# Side-chain swaps in a minibinder for a SnoaL-like protein

The target is a SnoaL-like domain-containing protein from Algoriphagus.

Target sequence: MEKQHKNLELIQSFFIAYNQKDMEALGNILDSEITWNIPGEHPLSGLKKGVEEVLDYFKEMEYYQFQAANLVLGVNESFVVDCHQNWTDFNGKRFEVMSCLLWKIQGGKIKEVHNFPGDQKAVNDFFITNGR

Starting binder sequence: MTKEEREKLFDAALDNIAEALGIKLEGFELYLKTSPFLVEYKDKNGEEKTFEGYLIMEDPEGKLIFQDSKNQFNFLIVDKEDILSLVKIEEEQ

All structures and changes in binding described here come from computation, not from experiment.

## The binder's first strand and helix

The first candidate was L32F, in the binder's first strand, where Leu32 rested against target Val72. The predicted effect was neutral, so the starting design remained the current lead. Phenylalanine reached the same valine and nothing more, suggesting that the extra bulk had little to offer.

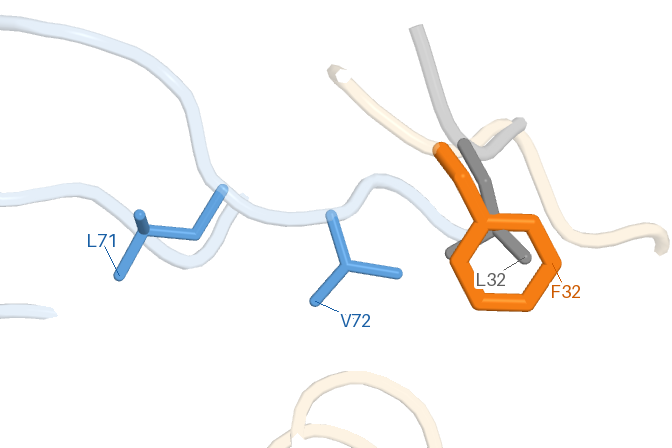
L32F beside target Leu71 and Val72, with the old side chain gray, the new one orange and target residues blue. In every panel, a dashed line is a polar contact in that particular model; some don't hold up in repeat predictions, and the text doesn't count them.

L9Y replaced a leucine in the binder's first helix that nestled among target Leu71, Val72, Cys83 and Met98. This candidate came out level in the prediction. Tyrosine kept Cys83 and Met98 and reached Cys100 but left Leu71 and Val72, apparently trading one hydrophobic contact for another.

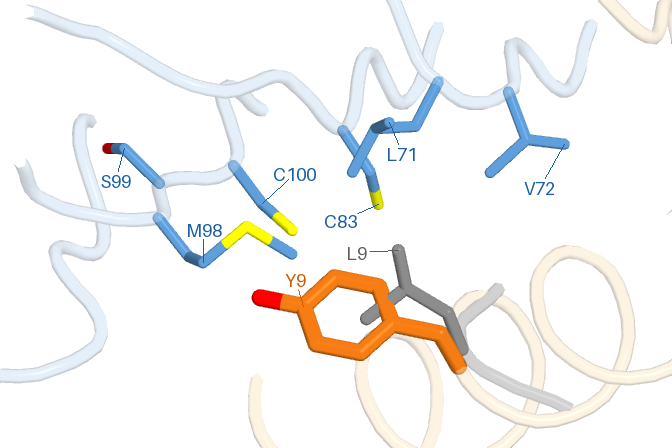
L9Y with target Leu71, Val72, Cys83, Met98, Ser99 and Cys100.

Farther along that helix, L21P replaced a leucine lying against target His114 and Phe116. The predicted effect was strongly negative. Proline made no lasting contact, and binder Leu14 and Leu25 lost touch with target Val81 and Leu102, respectively. Lacking a backbone amide hydrogen, proline probably disturbed the helix as well as removing the leucine's contacts.

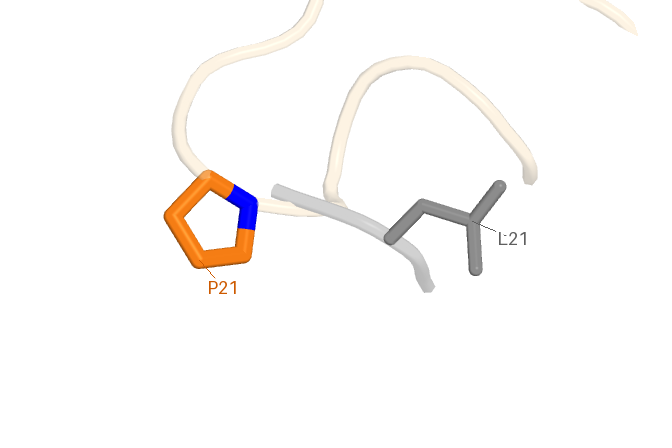
L21P, with the old binder laid onto the new pose and no target residue close enough to draw.

## The target's first helix and the strand at Gln67

In the binder's third strand, M57R replaced a methionine that touched target Ile16. It came out ahead in the prediction and became the current lead. Arginine gave up that contact but formed hydrogen bonds to target Ser13 and the backbone of Glu9. A long hydrogen-bond donor seemed to suit this partly polar stretch of helix.

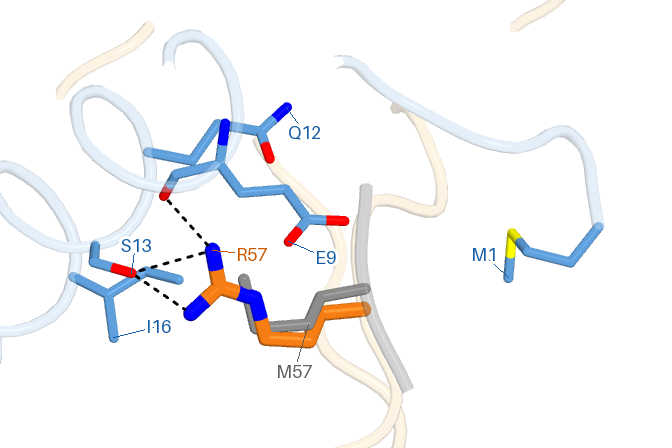
M57R with target Met1, Glu9, Gln12, Ser13 and Ile16.

N71Q lengthened a binder loop residue that leaned on target Gln67. Here the predicted effect was negative, and the swap was dropped. Glutamine still touched Gln67, so the contacts offered no clear explanation, although the loop may have fitted the shorter asparagine better.

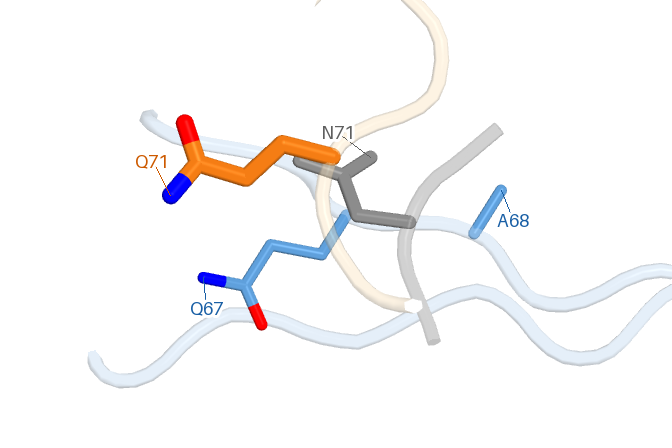
N71Q near target Gln67 and Ala68.

## Around the target's sheet

E7R reversed the charge of a residue in the binder's first helix that had no consistent contact with the target. The prediction showed essentially no change. Arginine found no partner either, which likely explained why the charge mattered so little.

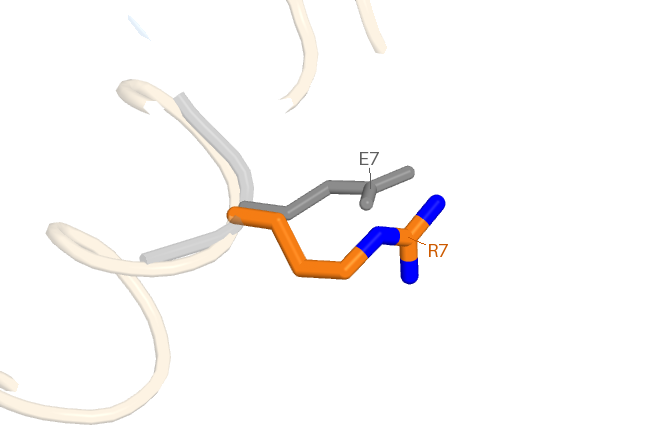
E7R, with no target residue near enough to be drawn.

Another charge reversal, E29K, fell in the binder's first strand, where Glu29 shared a backbone hydrogen bond with target Val75. It finished even with the current lead in the prediction. Lysine kept the bond, which involved only main-chain atoms.

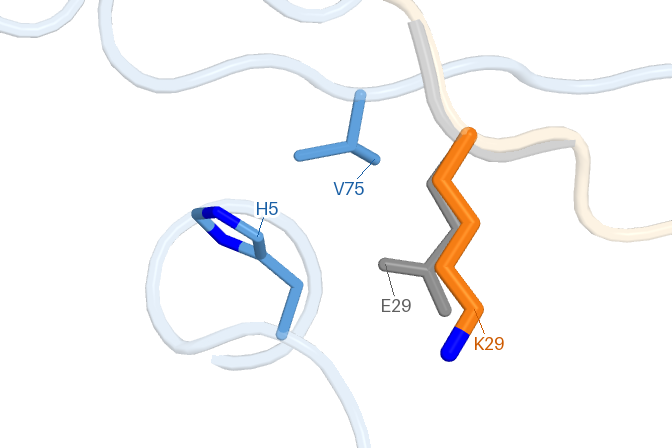
E29K with target His5 and Val75.

L21M returned to the binder leucine beside target His114 and Phe116. Its predicted effect was negligible, and leucine stayed. Methionine held both contacts and added target Leu102. Set against proline, this suggested that the site needed a helix-friendly hydrophobic residue, though not leucine in particular.

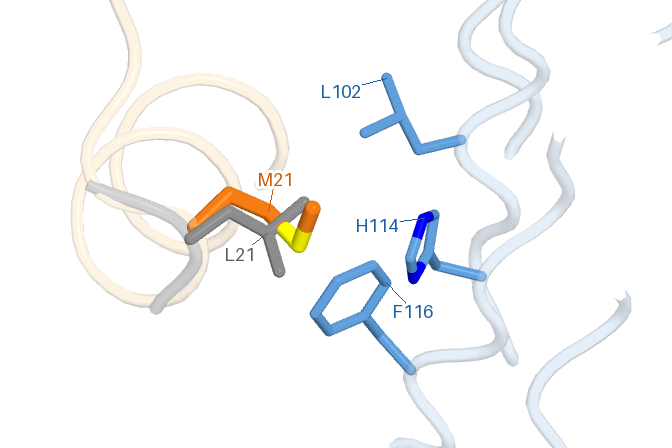
L21M with target Leu102, His114 and Phe116.

## The target's first helix and the patch at Phe79

F75V shrank a residue in the binder's fifth strand whose ring met target Phe15, Ile16 and Asn19. The predicted effect was positive, and the current lead now carried M57R+F75V.

Valine kept Ile16 and Asn19 but no longer reached Phe15. Nearby, binder Phe73 regained a contact with target Tyr18, binder Gln72 formed a hydrogen bond to target Asp82, and the backbone of binder Lys70 formed one to target Trp87. The smaller, strand-favoring valine may have let the neighboring loop settle against the target.

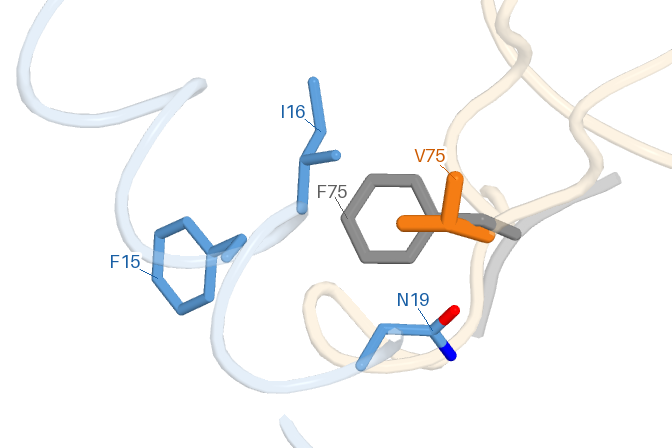
F75V with target Phe15, Ile16 and Asn19.

L25I altered a binder loop leucine that touched target Phe79 and Leu102. The candidate came out neither ahead nor behind in the prediction. Isoleucine held only Phe79, while binder Ala20 picked up target Phe116, perhaps making up the difference.

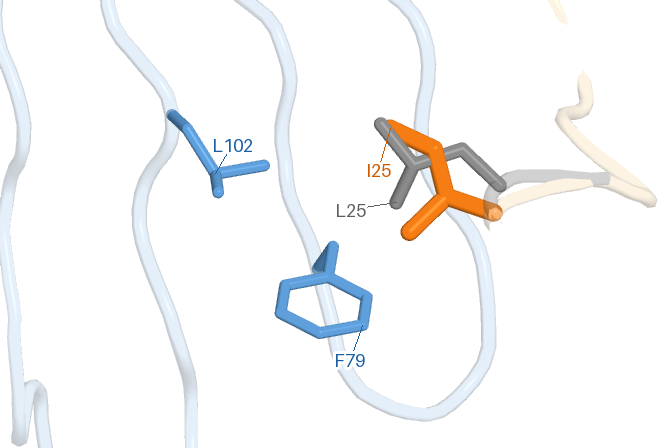
L25I with target Phe79 and Leu102.

E58Q removed the charge from a residue in the binder's third strand that only grazed target Met1. The predicted effect was again neutral. Glutamine stayed just as peripheral, so neither side chain seemed to contribute much.

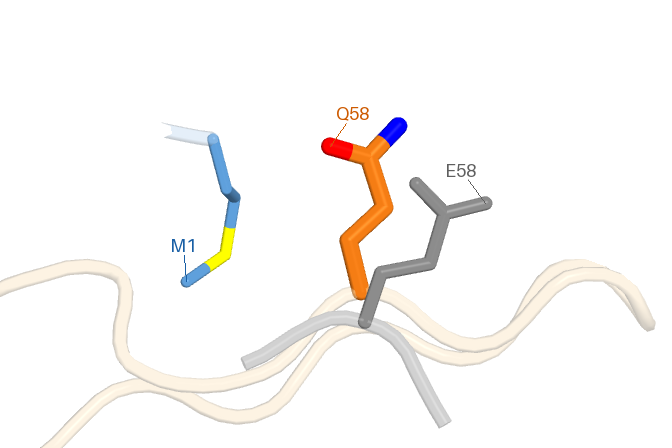
E58Q near target Met1.

In the binder's fourth strand, I65L replaced an isoleucine that pressed against target Ile16. This candidate came out far behind in the prediction. Leucine still met Ile16, but binder Ile56 lost its own contact with that residue, and the backbone bond from binder Lys70 to target Trp87 disappeared.

The two side chains are equal in size, but isoleucine branches closer to the backbone and favors strands. That shape may have kept the surrounding residues in place, though the contacts only partly explained so large a drop.

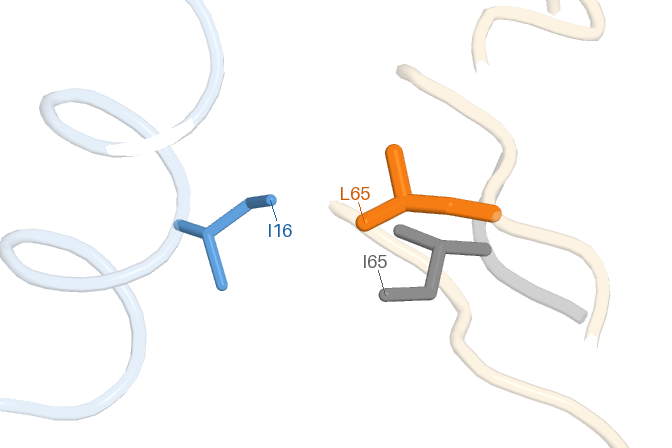
I65L against target Ile16.

I77Q put a polar residue in the binder's fifth strand, where Ile77 lay against target Gln20. Predicted binding hardly moved, and isoleucine was retained. Glutamine formed a hydrogen bond to Gln20, apparently an even exchange for the nonpolar contact.

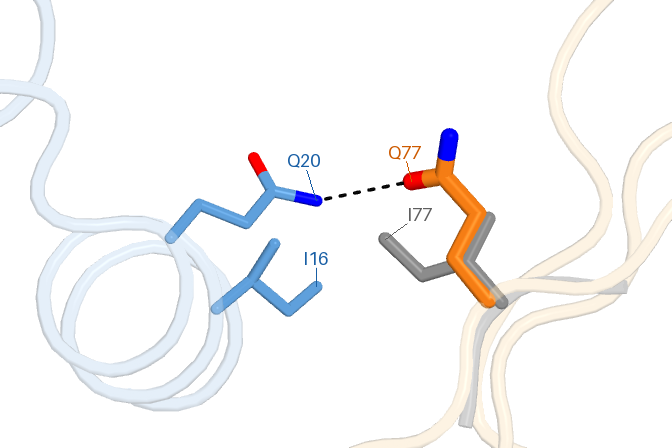
I77Q with target Ile16 and Gln20.

## The target's strands from Gln67 to Val75

K33Y changed the loop just after the binder's first strand, where Lys33 only brushed target Gln12 and Asn70. It came out ahead in the prediction, making M57R+F75V+K33Y the current lead.

Tyrosine lay along target Asn70, Leu71, Val72 and Leu73, and its backbone formed a hydrogen bond with that of Leu71. Binder Gln67 and Gln72 also gained hydrogen bonds to target Asn70. The ring probably covered this largely hydrophobic stretch better than a charged lysine could, while the backbone bond extended the pairing between the two proteins.

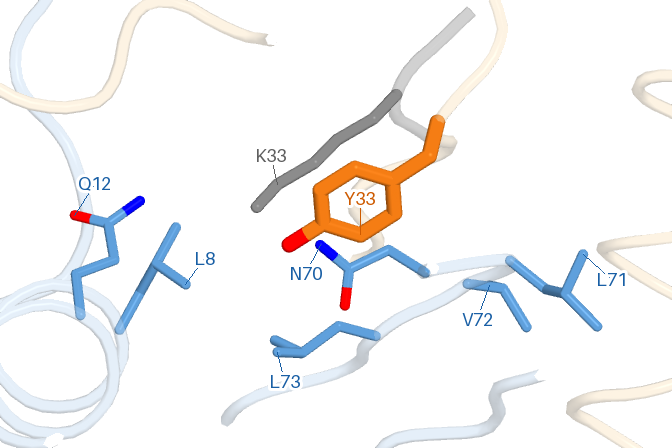
K33Y with target Leu8, Gln12, Asn70, Leu71, Val72 and Leu73.

Y33W then enlarged the binder ring that spanned target Asn70 to Leu73. The predicted effect was neutral, so tyrosine stayed. Tryptophan kept Asn70, Leu71 and Val72 but lost Leu73 and the backbone bond, while binder Tyr54 gained a contact with target Asn70. Since both rings did about equally well, aromatic coverage may have mattered more than that bond.

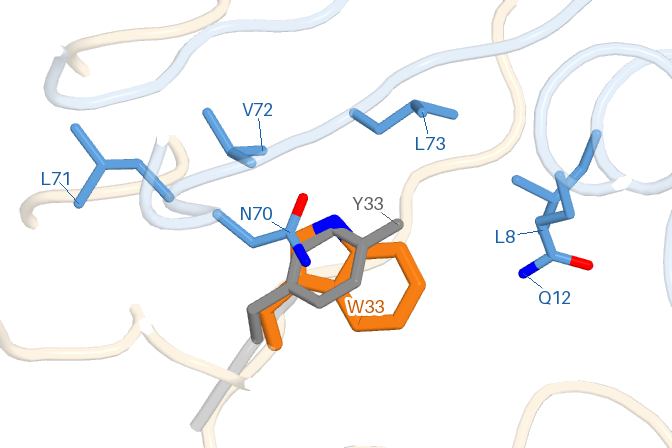
Y33W with target Leu8, Gln12, Asn70, Leu71, Val72 and Leu73.

N71I revisited the binder's loop asparagine, which in the current lead touched target Gln67 and formed a hydrogen bond to the backbone of Ala68. The swap came out behind in the prediction and was discarded. Isoleucine kept the Gln67 contact, but its side chain could not make a hydrogen bond. Because the polar glutamine had also fallen behind, asparagine's length and loop geometry probably mattered along with its polarity.

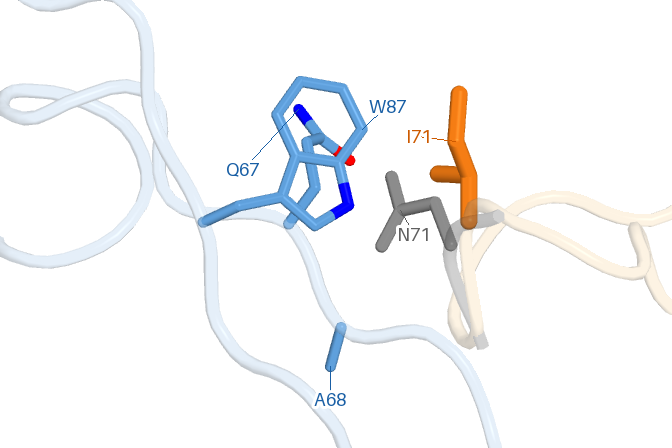
N71I with target Gln67, Ala68 and Trp87.

E29V placed a strand-favoring residue where binder Glu29 paired with the backbone of target Val75. The prediction was essentially unchanged. Valine preserved the bond, as lysine had, suggesting that this position contributed mainly through its backbone.

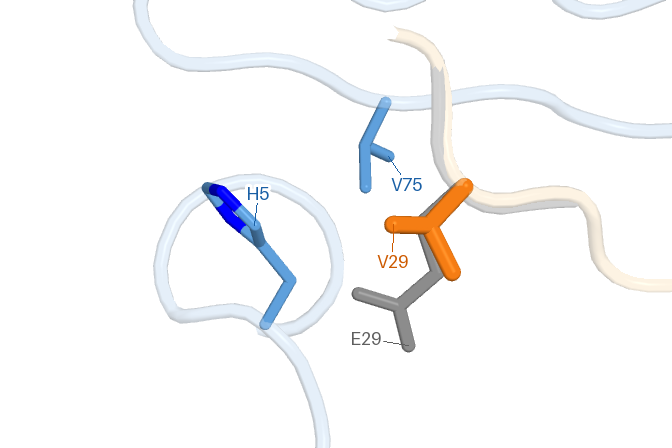
E29V with target His5 and Val75.

## The interface as a whole

The best design was M57R+F75V+K33Y, which came out far ahead of the starting binder in the prediction and had a confidently modelled interface.

Final binder sequence: MTKEEREKLFDAALDNIAEALGIKLEGFELYLYTSPFLVEYKDKNGEEKTFEGYLIREDPEGKLIFQDSKNQFNVLIVDKEDILSLVKIEEEQ

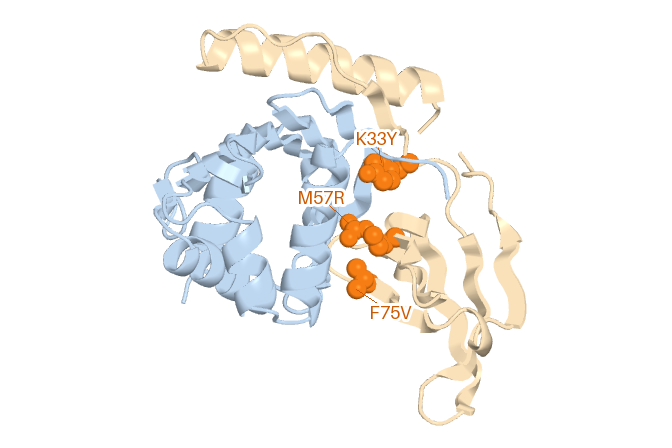
The final complex, with the target pale blue, the binder pale orange and side chains that differ from the start as orange spheres.

On the target's sheet, the predictions favored hydrophobic cover from binder Leu9, Phe10, Ile17, Leu21 and Phe28, backbone pairing through positions 29 and 31, and an aromatic ring at position 33 beside target Asn70 to Leu73. Along the target's first helix, they favored arginine at binder position 57, isoleucine at 65 and the compact valine at 75. The binder's Gln72 and Phe73, which met target Phe15, went untested, as did Phe10, Ile17, Phe28 and Tyr31, so their roles rested on modelled contacts alone.

Larger side chains at binder positions 9 and 32 and charge changes at 7, 29 and 58 brought no predicted gain. The swaps to avoid, according to the predictions, were proline at helical position 21, leucine at 65, and glutamine or isoleucine in place of Asn71.